# A nanobody against UPF0102 protein A2231_02605

Target, from Candidatus Firestonebacteria: MFWKKLLGNSGETLAAIYLQKNGYKIIARNYKCRYGEIDIIAKEKNTWCFIEVKAIAKSKSESPFDTIGKKKMEHIENTAAHYVAENKLGNERVRFDAVGIRISAGKQEIELVKGIL

Starting nanobody: QVQLQESGGGLVQAGGSLRLSCAASGRTSSIKTMGWFRQAPGKEREFVATILSIADATYYTDSVKGRFTISRDNAKNTVYLQMNSLKPDDTAVYYCAARDRFVFNPEELRNANYWGQGTQVTVSS

This is the structural model for those sequences.
């Protein structure tokens, strides 16, 4: 739908900047494989985080987790499994997070939800 | 419903090798993670190795790293544990486990949906 397309690279860049300010180290953006794609891969301390970026323009109270469907989450999990194997992260801690970008009345609000699985 | 059947256990001398098999049957397409646990007499069941259904990502406990290799044959829905350089401390009942989600933190596989009945491995000195 329109918000993700309208935000495009700007939305993911805003999410990356927000994550860096919140103690994340960005490792990769727009990782793709035959199983799907992950918007941002980052580390928070010793945890590898696989992060979905979502635009939340229609609802003030909606959580980023509430807008990620089960099929989309399966693709994210499959892609993360591929990344873990390729990079030999077998004994590393792994977590799935979401960053929601809400635009309301010309203002941008960014919400980070940790552990969406 | 998924059923797991282990085979390949037995008696072997220290330094020897065994290959365990775990055949999965039933609704196996839902399985995302498989692995092995072992339980020695008087001890808690401990994690040995796991493998994910995608890209054969593998995880091992430290005490078996370099000696044991987990692998899978997707066509046979079977997971293997090749055990080399066996030690008396490897003596245990080995259990196959499976879960219908990816387990990225391997100790969490102890919460698996499906377990086999176990196969005895005895390593004599």
């Amino acid at each position: 739908m329109f918000w993700k397309k309208l935000l495009g690279n700007s939305g993911e860049t805003l999410a990356a900047i927000y994550l860096q300010k919140n103690g994340y180290k960005i490792i990769a953006r727009n990782y793709k494989c035959r199983y799907g794609e992950i918007d941002i891969i980052a580390k928070e301390k010793n945890t590898w985080c696989f992060i979905e970026v979502k635009a939340i323009a229609k609802s003030k109270s909606e959580s980023p987790f509430d807008t990620i469907g089960k099929k989309k989450m399966e693709h994210i999990e499959n892609t993360a499994a591929h990344y873990v194997a390729e990079n030999k992260l077998g004994n590393e801690r792994v977590r799935f997070d979401a960053v929601g970008i809400r635009i309301s009345a010309g203002k941008q609000e960014i919400e980070l939800v940790k552990g969406i699985l | 419903q998924v059923q797991l059947q282990e085979s390949g256990g037995g008696l072997v001398q220290a330094g020897g090798s065994l290959r365990l098999s775990c055949a999965a049957s039933g609704r196996t397409s839902s399985i995302k993670t498989m692995g092995w646990f072992r339980q020695a007499p008087g001890k808690e069941r401990e994690f040995v190795a796991t493998i994910l259904s995608i890209a054969d990502a593998t995880y091992y406990t430290d005490s078996v790293k370099g000696r044991f290799t987990i692998s899978r044959d997707n066509a046979k829905n079977t997971v293997y544990l090749q055990m080399n350089s066996l030690k008396p401390d490897d003596t245990a009942v080995y259990y196959c486990a499976a879960r219908d989600r990816f387990v990225f933190n391997p100790e969490e596989l102890r919460n698996a949906n499906y377990w086999g009945q176990g196969t005895q491995v005895t390593v004599s000195s």

The site centred on a target helix carrying E77, N78, A81 and A85, beside strand residues V94 and F96. The nanobody met it with CDR2 and CDR3. Numbering runs sequentially along each chain, without an antibody scheme, and all changes were in the binder. Every structure and outcome here was predicted by a model, and none was checked by experiment.

## CDR2 and CDR3 along the helix

Round 1 changed A to Q at position 57, D to E at 100 and V to P at 103. Of these, only A57 steadily touched the target, at A85. The predicted effect was negative. The variant could not be placed reliably, leaving the cause unclear.

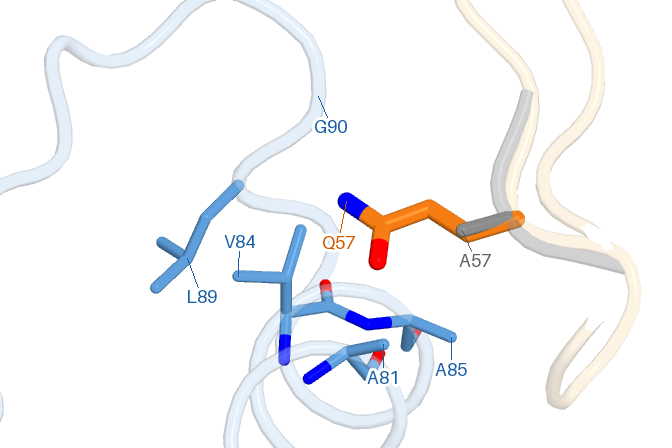
A to Q at position 57, overlaid on the earlier pose, with the old side chain gray, the new one orange and target residues, including V84, A85 and G90, blue. In every panel, a dashed line is a polar contact in that particular model; the text follows the consensus of the predictions, so the two can differ.

Round 2 changed A to G at position 55 and N to D at 113. A55 had rested against target A85, while N113 had no lasting contact. The modelled interface improved, making this the running best. G55 only grazed target A85, and binder K32 gained a hydrogen bond to target N78. Glycine may have let CDR2 settle differently, but neither change was tested alone.

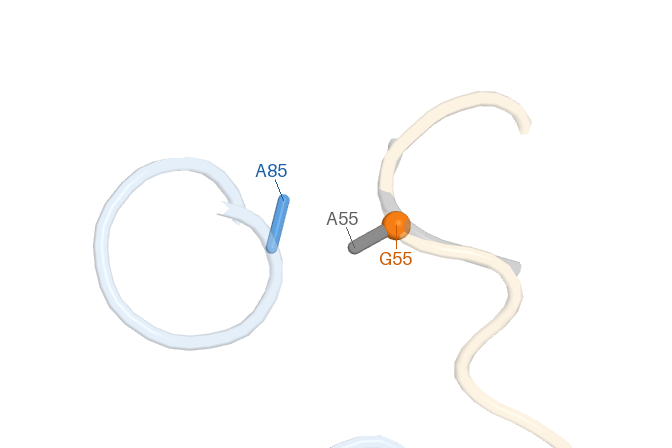
A to G at position 55 beside target A85, with the old binder overlaid on the new pose.

Round 3 changed G to V at position 55, A to E at 57 and F to Y at 102. G55 had brushed target A85, A57 lay against target G90, and F102 covered target N78 and A81. The combination was predicted to impair binding severely. No dependable pose emerged; branched valine might have strained a turn that suited glycine.

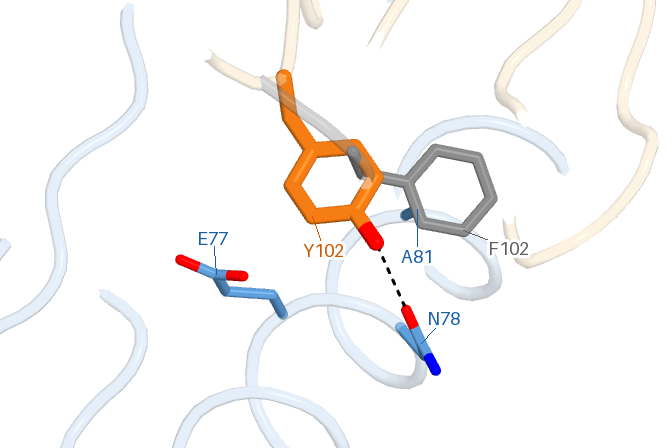
F to Y at position 102, with target E77, N78 and A81.

Round 4 changed T to I at position 58 and R to P at 101. T58 had hydrogen-bonded to target N91 and, backbone to backbone, G90; R101 formed a salt bridge with target E77. The modelled interface deteriorated. Placement was uncertain, but removing both a hydroxyl and a positive charge plausibly cost polar contacts.

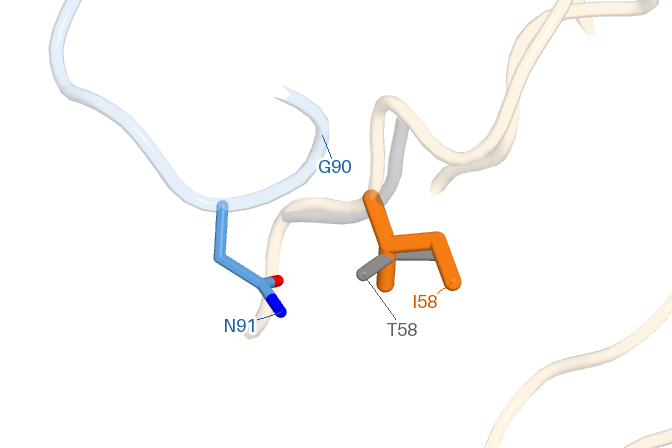
T to I at position 58, overlaid on the earlier pose beside target G90 and N91.

Round 5 changed G to L at position 55 and Y to D at 59. G55 had lightly touched target A85, as Y59 had target E92 and V94. The predicted effect was strongly negative, with no credible pose. Aspartate may have been repelled by target E92, or leucine may have crowded the helix.

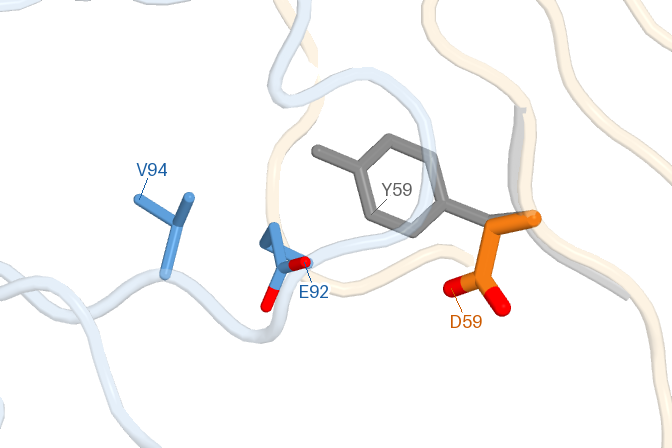
Y to D at position 59, overlaid on the earlier pose beside target E92 and V94.

Round 6 changed G to S at position 55, at the edge of target A85, and F to D at 102, where the ring lay over target N78 and A81. The modelled interface deteriorated sharply. The binder had no reliable placement, perhaps because a nonpolar ring had become a negative charge near target E77.

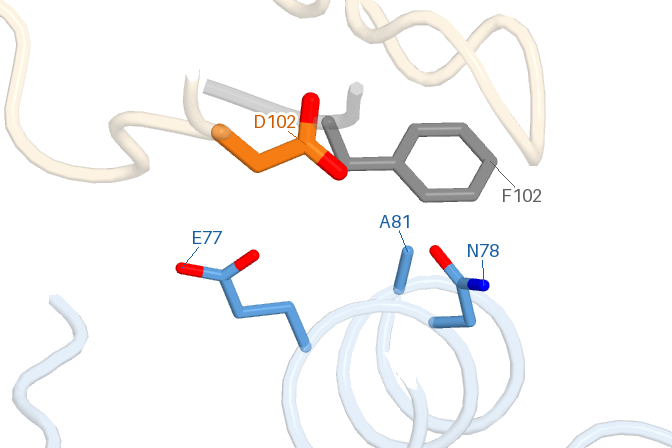
F to D at position 102, with target E77, N78 and A81.

## The flanks of CDR3

Round 7 changed N to G at position 105 and L to M at 109, neither then in steady contact with the target. The pair was predicted to impair binding. Neither replacement engaged the target, and binder T58 gained a backbone hydrogen bond with target N91, so the contacts did not explain the result.

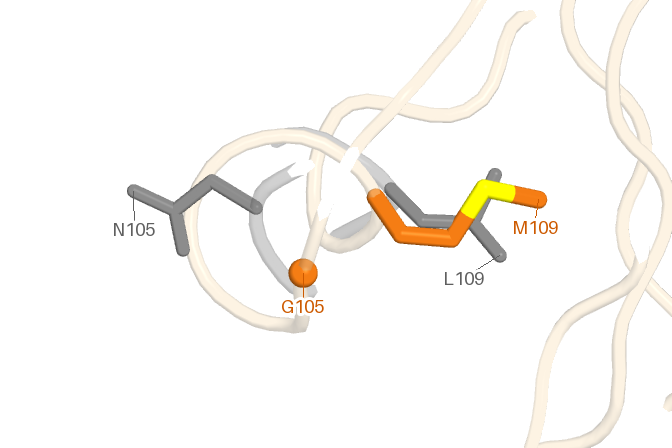
N to G at position 105 and L to M at 109, with the old binder overlaid on the new pose and no target residue close enough to draw.

Round 8 changed R to K at position 99 and L to F at 109, both also without steady target contacts. The predicted effect was positive, and both changes joined the running best. Neither new residue held a contact, but binder I54 gained packing against target N78 and H82, and binder E107 formed a salt bridge with target R93. The benefit may have come indirectly, through the shape of CDR3.

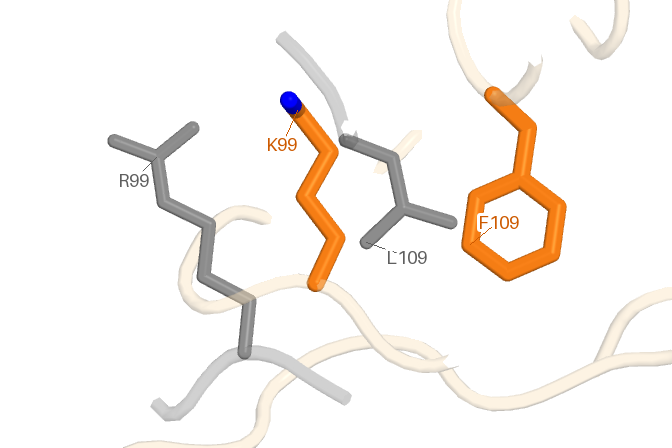
R to K at position 99 and L to F at 109, with no target residue close enough to draw.

## The nonpolar patch and its polar rim

Round 9 changed I to E at position 54 and F to W at 104. I54 had contacted target Y35, N78, A81 and H82; F104 sat among target A80, A81, V84, V94 and F96. The modelled interface deteriorated. E54 kept only target A81, while W104 gained a hydrogen bond to target E77 but lost V84. The lost packing probably outweighed the added polar contact.

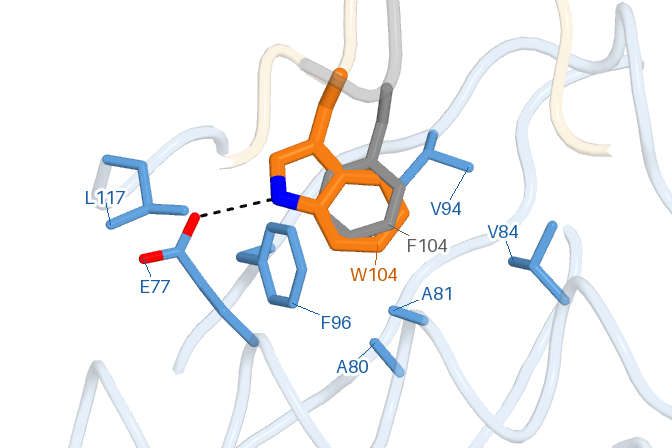
F to W at position 104, with target residues including E77, A81, V84, V94 and F96.

Round 10 changed R to N at position 101 and N to V at 105. R101 had paired with target E77, and N105 by now lay against target R93 and hydrogen-bonded to the V94 backbone. The predicted effect was strongly negative. N101 held no contact, V105 merely brushed target V94, and binder E107 lost its salt bridge. A likely reason was that asparagine lacks the charge and valine's side chain cannot hydrogen-bond.

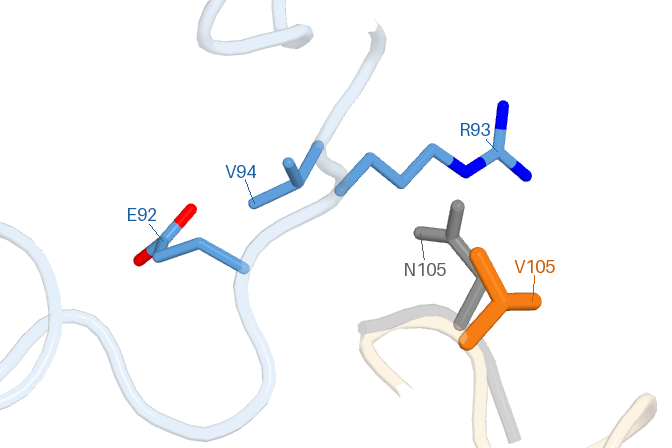
N to V at position 105, with target E92, R93 and V94.

Round 11 changed K to R at position 32, in CDR1, and F to W at 102. K32 had formed a salt bridge with target E74, and F102 touched target E77, N78 and A81. Together they were predicted to impair binding. R32 lost the bridge and only grazed target N78. W102 kept its packing and hydrogen-bonded to target N78, but binder I54 lost target Y35 and N78. The larger side chains may have disturbed a close fit.

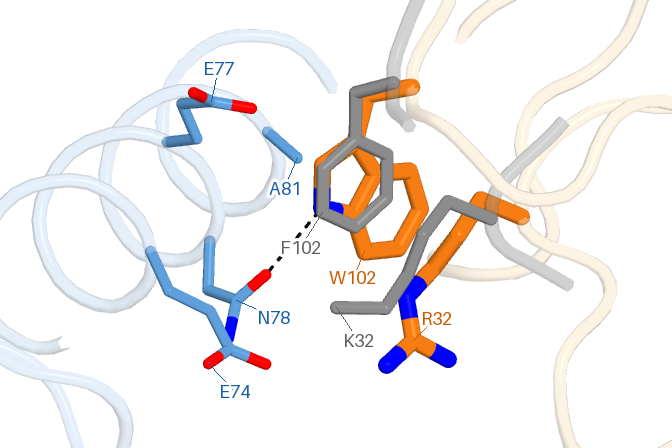
F to W at position 102 and K to R at 32, with target E74, E77, N78 and A81.

Round 12 changed R to L at position 101, the partner of target E77, and F to N at 104, which covered the patch around target V84 and F96. The modelled interface deteriorated greatly, and no trustworthy pose remained. Giving up a salt bridge and a large nonpolar contact together was the probable cause.

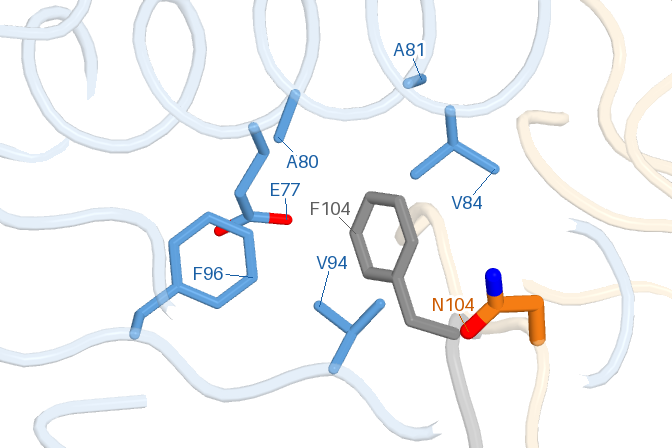
F to N at position 104, overlaid on the earlier pose among target residues including A80, A81, V84, V94 and F96.

Round 13 changed L to M at position 52, A to Q at 57 and V to P at 103. L52 had skimmed target A81, A57 rested on target A85, and V103 had no stable partner. The set was predicted to improve binding and became the running best. M52 and P103 made no steady contacts, and Q57 brushed target V84 and A85. Binder N105 gained packing on target V94, although some contacts with target N91 and E77 disappeared. Proline may have steadied CDR3, but Q57 and P103 had also appeared in round 1, so the accompanying residues apparently mattered.

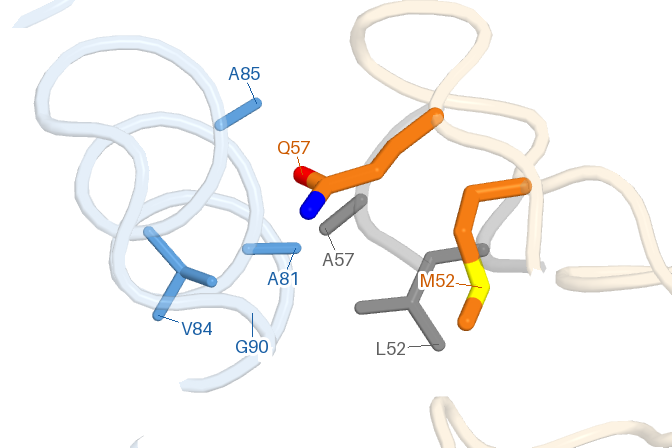
A to Q at position 57 and L to M at 52, with target A81, V84, A85 and G90.

Round 14 changed R to Y at position 101 and E to D at 107. The old residues had formed salt bridges with target E77 and R93, respectively. A large negative effect was predicted, and the pose was unresolved. Tyrosine removed the positive charge, and the shorter aspartate may not have reached target R93.

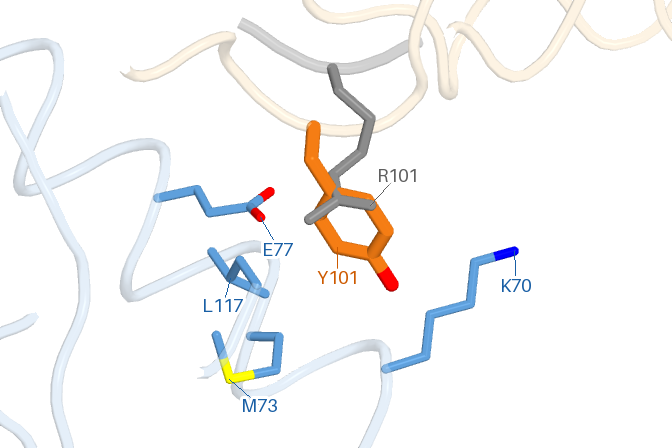
R to Y at position 101, with target K70, M73, E77 and L117.

Round 15 changed F to H at position 102 and P back to V at 103. F102 had covered target N78 and A81, while P103 had no steady contact. The modelled interface deteriorated markedly. H102 touched target E77 and A81 and hydrogen-bonded to N78, and V103 stayed unengaged. Binder K32 lost its bond to target N78, and binder N105 its packing on target V94, despite new CDR2 contacts with target G90. A more polar ring, a looser loop or both could have been responsible.

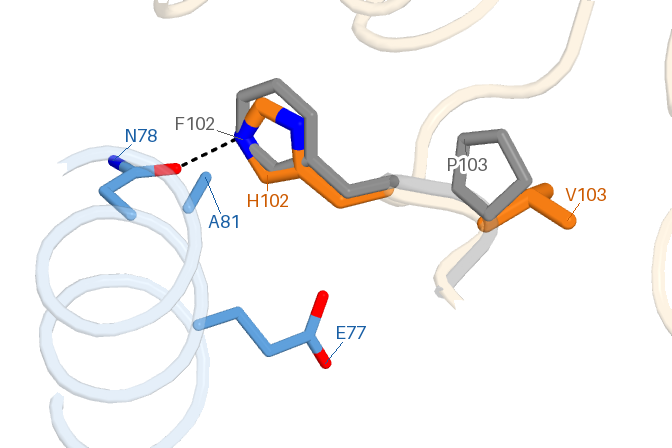
F to H at position 102 and P to V at 103, with target E77, N78 and A81.

## The whole interface

The best design overall came from round 13: QVQLQESGGGLVQAGGSLRLSCAASGRTSSIKTMGWFRQAPGKEREFVATIMSIGDQTYYTDSVKGRFTISRDNAKNTVYLQMNSLKPDDTAVYYCAAKDRFPFNPEEFRNADYWGQGTQVTVSS

It carried M52, G55, Q57, K99, P103, F109 and D113. Together these were predicted to improve binding greatly over the start, with moderate confidence in the modelled interface.

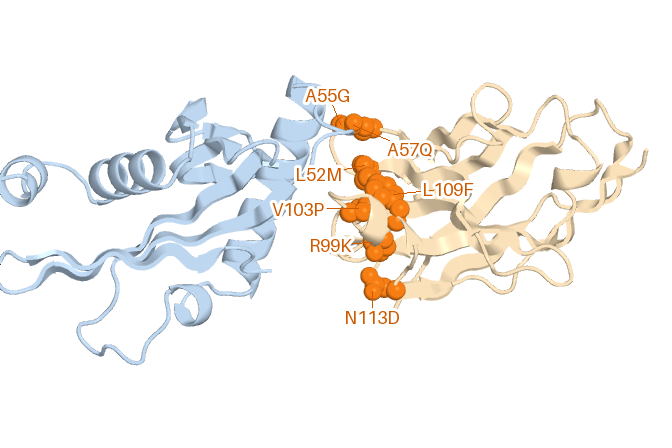
The final complex, with the target pale blue, the binder pale orange and side chains that differ from the start as orange spheres.

The predictions favored a nonpolar centre on the binder: F104 against target A80, A81, V84, V94 and F96, F102 over target N78 and A81, and aliphatic I54 beside target Y35 and H82. Around it they favored complementary charges, with binder K32, R101 and E107 meeting target E74, E77 and R93, respectively, and the N105 amide reaching the target V94 backbone. Binder Y59 rested on target G90.

Gains came from changes outside these main contacts. Because changes always came in groups, the cautions remain inferences: the predictions disfavored variants that lost the charge at 101, put polar or larger residues at 102 or 104, placed acids at 54 or 59, or replaced G55 with serine, valine or leucine.